The target is an OmpR/PhoB-type domain-containing protein from an unclassified Mesorhizobium.

Target sequence: MIACPLCKAAVGVPALADLLVSRGIRGLEASILGAVWKGKGMPVSTERLFDAMYADDPDGGPSPTRMYLTFNKALARLNSLLDGSGVSVIAVGFRQGYRLALSMGE

Starting binder sequence: SEYLKRRLLSLMKELTALLTMKKISEADAERAYNVFKEALDTYAQYEERSEDGEAKARLEAELDKVRKMYMKRMRNQ

A model of the two together, with the target as the first chain:
Amino acid sequence: MIACPLCKAAVGVPALADLLVSRGIRGLEASILGAVWKGKGMPVSTERLFDAMYADDPDGGPSPTRMYLTFNKALARLNSLLDGSGVSVIAVGFRQGYRLALSMGE
Amino acid sequence: SEYLKRRLLSLMKELTALLTMKKISEADAERAYNVFKEALDTYAQYEERSEDGEAKARLEAELDKVRKMYMKRMRNQ
Repeated sequence: MIACPLCKAAVGVPALADLLVSRGIRGLEASILGAVWKGKGMPVSTERLFDAMYADDPDGGPSPTRMYLTFNKALARLNSLLDGSGVSVIAVGFRQGYRLALSMGE
Repeated sequence: SEYLKRRLLSLMKELTALLTMKKISEADAERAYNVFKEALDTYAQYEERSEDGEAKARLEAELDKVRKMYMKRMRNQ
């Protein structure tokens, strides 16, 4: 039952770079999408998502609470930008992290 | 702004109550997750609208305490 969304969608899903450009996805939203994309459809932990969001921050990012606040806002914006694309980022249960969800090609 | 502050305090109180229960069911854990997310969203709205930096700092500190409780309890479930 567990299918790799990237493997299953290789025929009908745009390349990440094309999706980022076509949907205007930049900054933290791009970091989040890129991190879940690398998960190949498997859940990516919140901690790994934070690492991706703040990879270039010499101080390691803000406080953990601030990271959560920023992530919630960025995730909502990301999924809004992805609306209608056939791609979204969804929670896996209530603490296993996040993964790509594919509904249809394009 | 005063409404958002009161709502945030209420959400953190509810979350604390859930996180301190002797036994936490899967439904309780899901409720805690949802309340935690709503608390984060409510604080973000408060932060955006409030000009009182000292109140923001105090509320964020309280939210951090609740986040620590949440993470500790949910890792053990």

All structures and binding outcomes described here are a model's predictions, and none has been measured in an experiment.

The first candidate carries Y43M, in helix 2 of the binder, and comes out ahead of the starting design in the prediction. Both the tyrosine and the methionine rest against target L69, so no new partner accounts for the gain. A slimmer, more flexible nonpolar side chain may simply fit this leucine better than a rigid ring does. The candidate becomes the parent, the design on which further mutations are made.

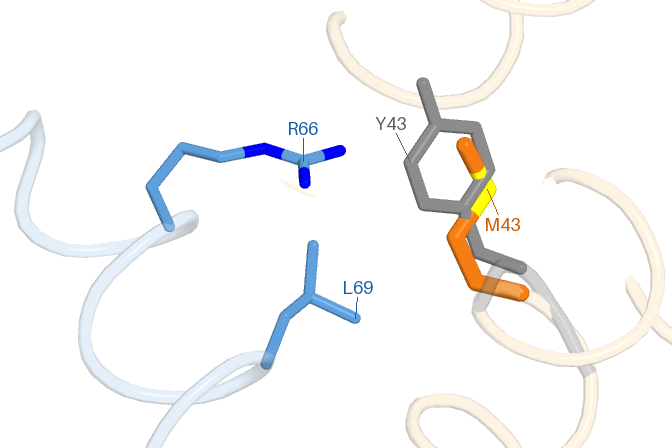
Y43M is shown near target R66 and L69, with the old side chain in gray, the new one in orange and target residues in blue. The close-ups each come from a single predicted structure, whose polar contacts are dashed; a bond that most other predictions lack is treated as absent in the text.

D64S, in helix 3, gives a large predicted loss. In the parent, the aspartate lies against target T65 and forms a hydrogen bond with it; with serine, the model cannot place the binder reliably. Serine can also form hydrogen bonds, but it is shorter and uncharged, and probably cannot reproduce this one. The parent keeps D64.

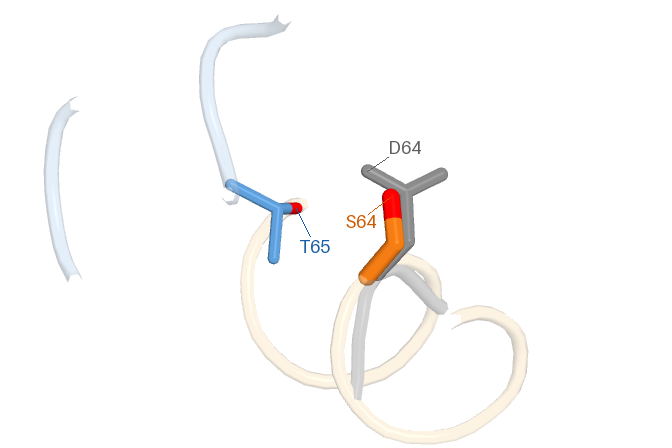
D64S is overlaid on the parent's pose, beside target T65.

With L40E, in helix 2, the binder is far less likely to bind, by the model. The leucine sits against target Y68, L69 and N72, whereas the glutamate candidate has no dependable bound arrangement. A likely reason is the cost of stripping water from a carboxylate to set it against a largely nonpolar patch. The mutation is dropped.

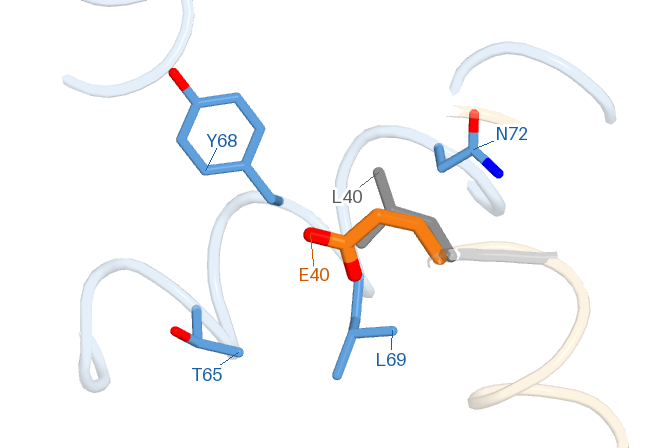
L40E is superimposed on the parent's pose, with target T65, Y68, L69 and N72.

E30R, also in helix 2, comes out far behind in the prediction. The glutamate only grazes target F94, yet arginine leaves the binder's placement uncertain. So slight a contact does not explain the size of the loss, although reversing the charge could disturb the local electrostatics. The parent is unchanged.

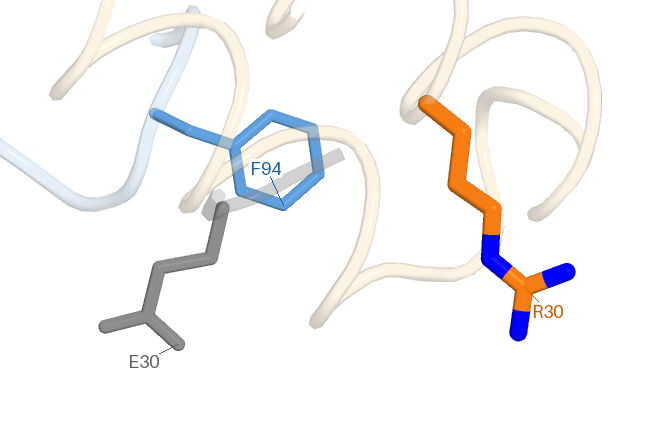
E30R is laid over the parent's pose, next to target F94.

The next candidate, E47G in helix 2, shows a large predicted loss. The parent's glutamate forms a salt bridge with target R66, and with glycine the model settles on no convincing complex. Glycine removes the charged group and tends to destabilize helices, and either effect could contribute. The binder retains E47.

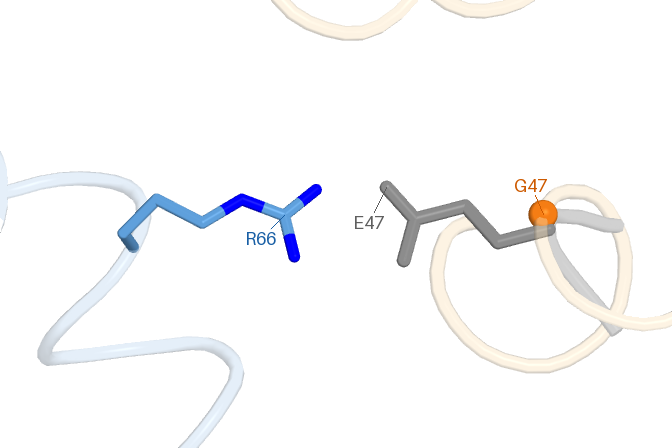
E47G is overlaid on the parent's pose, with target R66.

E30F makes the binder much less likely to bind, by the model. An aromatic ring might seem a natural partner for target F94, which the glutamate only brushes, but no reliable docking emerges. Since arginine and phenylalanine both fare poorly, the glutamate may matter for a reason its contacts do not reveal. It stays in the parent.

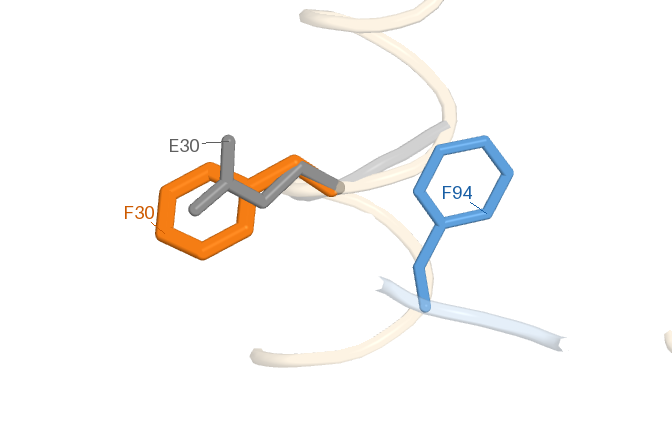
E30F is superimposed on the parent's pose, beside target F94.

E47D falls far behind the parent in the prediction. Aspartate keeps the negative charge that pairs with target R66, but the model no longer positions the binder with confidence. The side chain is shorter by a methylene group, which suggests that the salt bridge depends on reach as well as charge. The mutation is not carried forward.

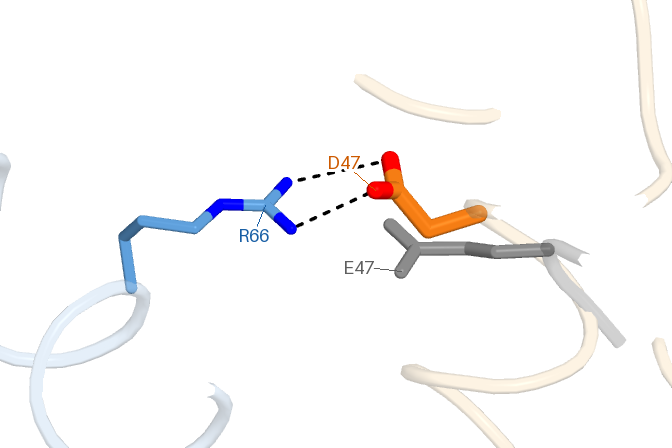
Binder mutation E47D is shown with target R66.

For E47L, the result is a large predicted loss. Leucine cannot replace the glutamate's salt bridge to target R66, and the bound arrangement is again uncertain. Because leucine favors helices, weaker helix formation is unlikely to be the common cause of the losses here; the absence of a well-placed carboxylate fits them better. The parent stands.

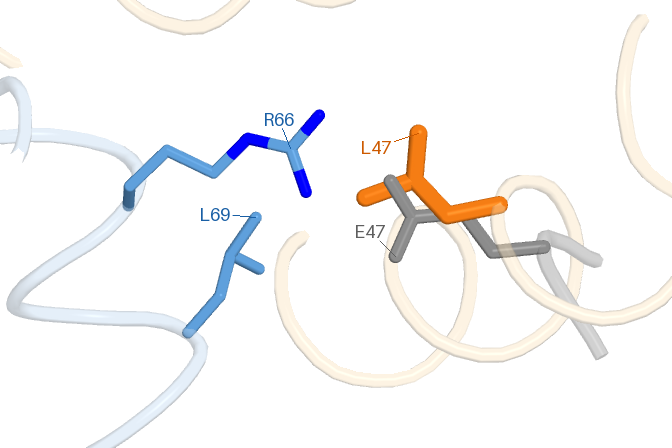
Binder mutation E47L is shown near target R66 and L69.

K37Q, in helix 2, gives a predicted gain. The lysine makes only glancing contact with target N72, whereas the glutamine forms a hydrogen bond with it. An amide can both donate and accept hydrogen bonds, which plausibly makes it a better partner for asparagine. Elsewhere, binder E26 gains a salt bridge to target R95, while binder L40 loses its packing against target N72 and binder L63 its packing against target L69, so the new hydrogen bond may not be the whole explanation. This candidate, Y43M/K37Q, becomes the parent.

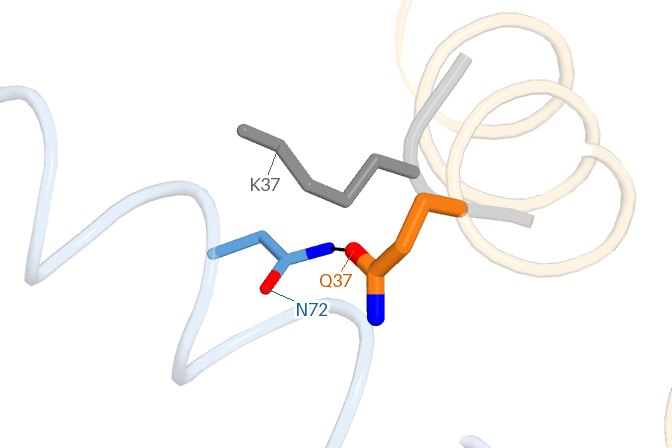
K37Q is shown beside target N72.

With E48T, in helix 2, the candidate is far less likely to bind, by the model. The glutamate scarcely reaches target K73, but with threonine no trustworthy complex is found. The contacts alone do not account for this. A longer-range attraction to the lysine may be lost, or the β-branched threonine may sit poorly in the helix. The parent keeps E48.

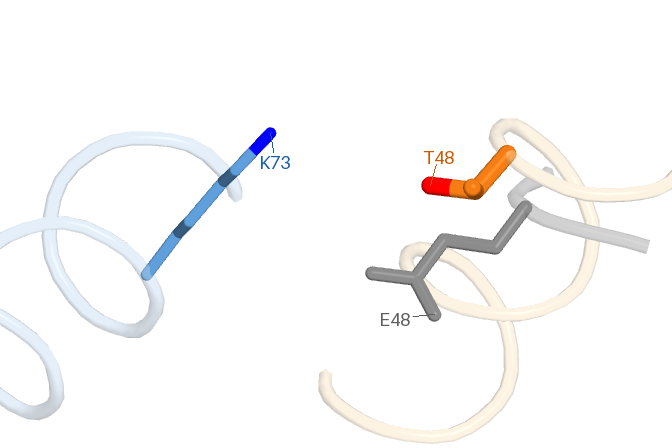
E48T is shown with target K73.

M71L, in helix 3, comes out far behind in the prediction. In the current parent the methionine only lightly touches target Y68; leucine packs against that ring, and binder L63 regains its contact with target L69. These changes look favorable and leave the loss unexplained, a reminder that added packing need not improve a design. The methionine is retained.

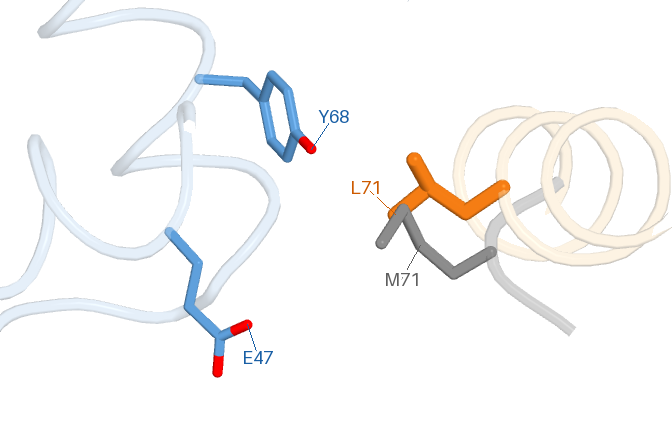
M71L is shown with the target's E47 and Y68.

D41N, in helix 2, leaves the prediction essentially level. Neither the aspartate nor the asparagine holds a steady contact with the target, which is consistent with little effect from exchanging an acid for an amide of similar size. With no advantage apparent, the parent keeps D41.

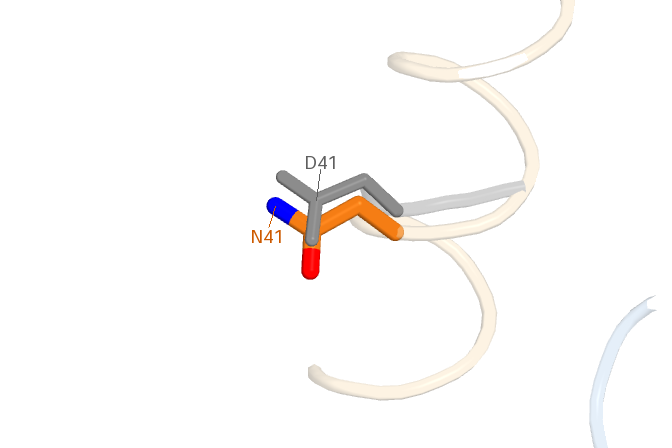
D41N is shown with no target residue close enough to be drawn.

E47W brings a large predicted loss. The glutamate that pairs with target R66 gives way to a bulky, neutral indole, and the model is unsure where the binder sits. Aromatic rings can stack against arginine, but nothing here suggests that tryptophan makes up for the missing charge. The candidate is set aside.

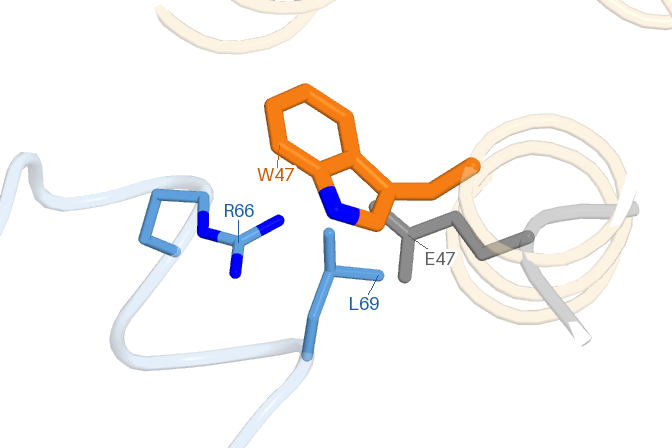
Binder mutation E47W is shown near target R66 and L69.

With A44I, in helix 2, the binder is far more likely to bind, by the model. The alanine hardly reaches target L69, whereas isoleucine packs against target L69, N72 and K73. Its neighbors on the binder also engage: L40 recovers its contact with target N72, D41 forms a hydrogen bond with the same asparagine, and E48 forms a salt bridge with target K73. The larger nonpolar side chain appears to fill a gap and seat this stretch of helix more snugly. Y43M/K37Q/A44I becomes the parent.

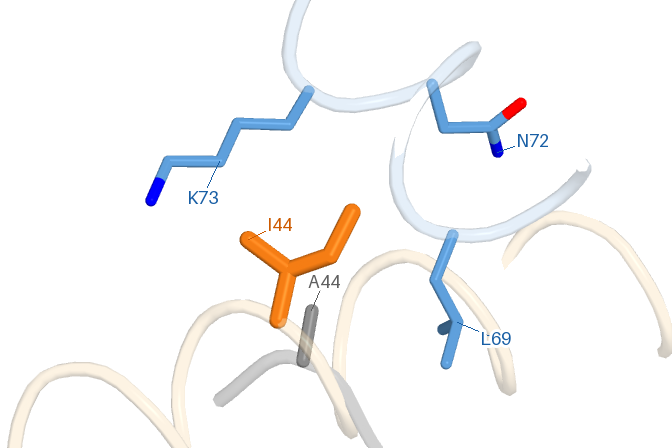
A44I is shown with target L69, N72 and K73.

E47Y comes out far behind this parent in the prediction. The tyrosine lies against target R66 and forms a hydrogen bond with it, and binder E60 also gains packing against that arginine, but the salt bridge from position 47 is gone. Neutral contacts seem a poor substitute for the ion pair, in keeping with the other replacements at this position. The glutamate remains.

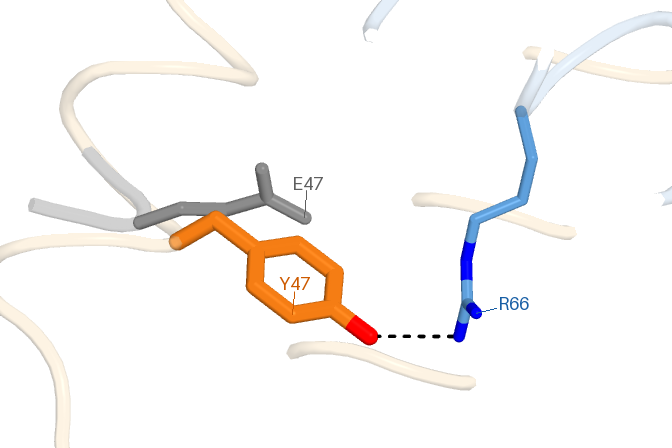
Binder mutation E47Y is shown beside target R66.

L40F results in a large predicted loss. Like leucine, phenylalanine contacts target Y68 and L69, but it meets target T65 in place of N72. Farther away, binder M74 loses its packing against target F94. The ring may be too bulky for this site, shifting the binder enough to loosen another part of the interface. The mutation is discarded.

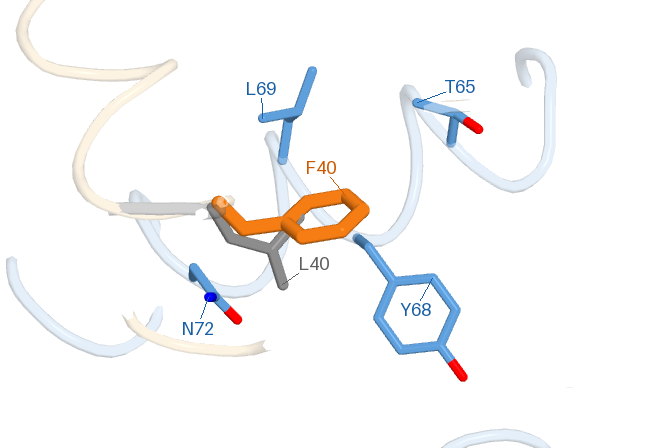
L40F is shown among target T65, Y68, L69 and N72.

The L40M candidate is much less likely to bind, by the model. Methionine preserves the contacts with target Y68 and L69 but gives up the one with N72. Together with the glutamate and phenylalanine results, this suggests that the site depends on leucine's compact, branched shape as well as its nonpolar character. The parent keeps L40.

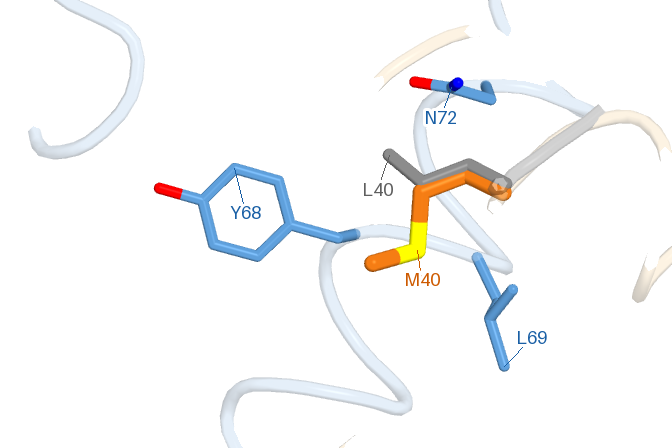
L40M is shown with target Y68, L69 and N72.

I44L comes out about even with the parent in the prediction. Leucine rests against target L69, N72 and K73 just as isoleucine does, so either isomer appears able to fill the space. The salt bridge between binder E48 and target K73 disappears at no clear cost, which suggests that it is not essential in this setting. The parent keeps I44.

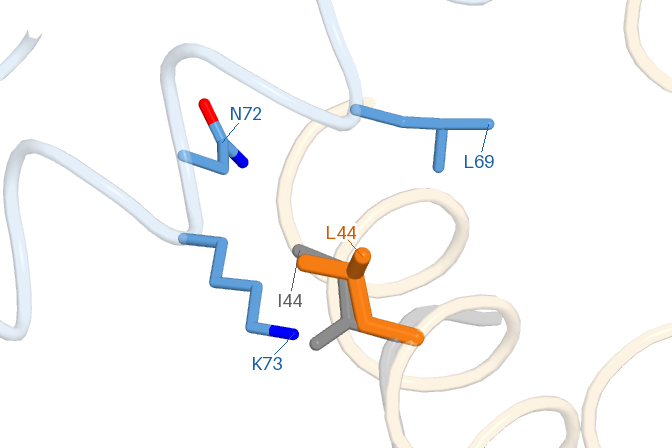
I44L is shown with target L69, N72 and K73.

The best design overall is therefore Y43M/K37Q/A44I, which comes out far ahead of the starting design in the prediction and has a confidently modelled interface.

Final binder sequence: SEYLKRRLLSLMKELTALLTMKKISEADAERAYNVFQEALDTMIQYEERSEDGEAKARLEAELDKVRKMYMKRMRNQ

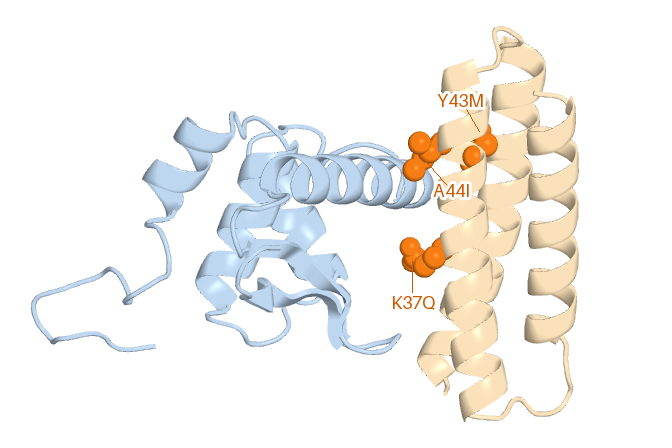
The whole final complex is shown with the target in pale blue, the binder in pale orange and the side chains that differ from the start as orange spheres.

For this target, the predictions favor a closely fitted nonpolar surface on binder helix 2, facing target Y68, L69, N72 and K73. On the binder, that means leucine at position 40, methionine over tyrosine at 43, and isoleucine or leucine over alanine at 44, with a nearby glutamine at 37 to form a hydrogen bond with target N72. Around this core, they favor glutamate at binder position 47 to pair with target R66, and aspartate at 64 to form a hydrogen bond with target T65. Binder E30, E48 and M71 are also preferred to the replacements tried, although their contacts do not fully explain why.

The rest of the modelled interface includes binder A29, Y33 and M74 against target F94, and binder F36, L63 and R67 along the target's helical surface from P64 to L69. Binder E26 and E60 form salt bridges with target R95 and R66, respectively. None of these positions is mutated here, so their preferences remain open, and binder D41 is varied only before it forms its hydrogen bond with target N72.

The predictions disfavor shortening or neutralizing the acid at binder position 47, giving up the acids at 30, 48 and 64, and placing a charged, aromatic or unbranched side chain at 40. Even exchanges that look conservative, such as E47D, L40M and M71L, carry large predicted losses, so side-chain length and shape appear to matter as much as chemical class.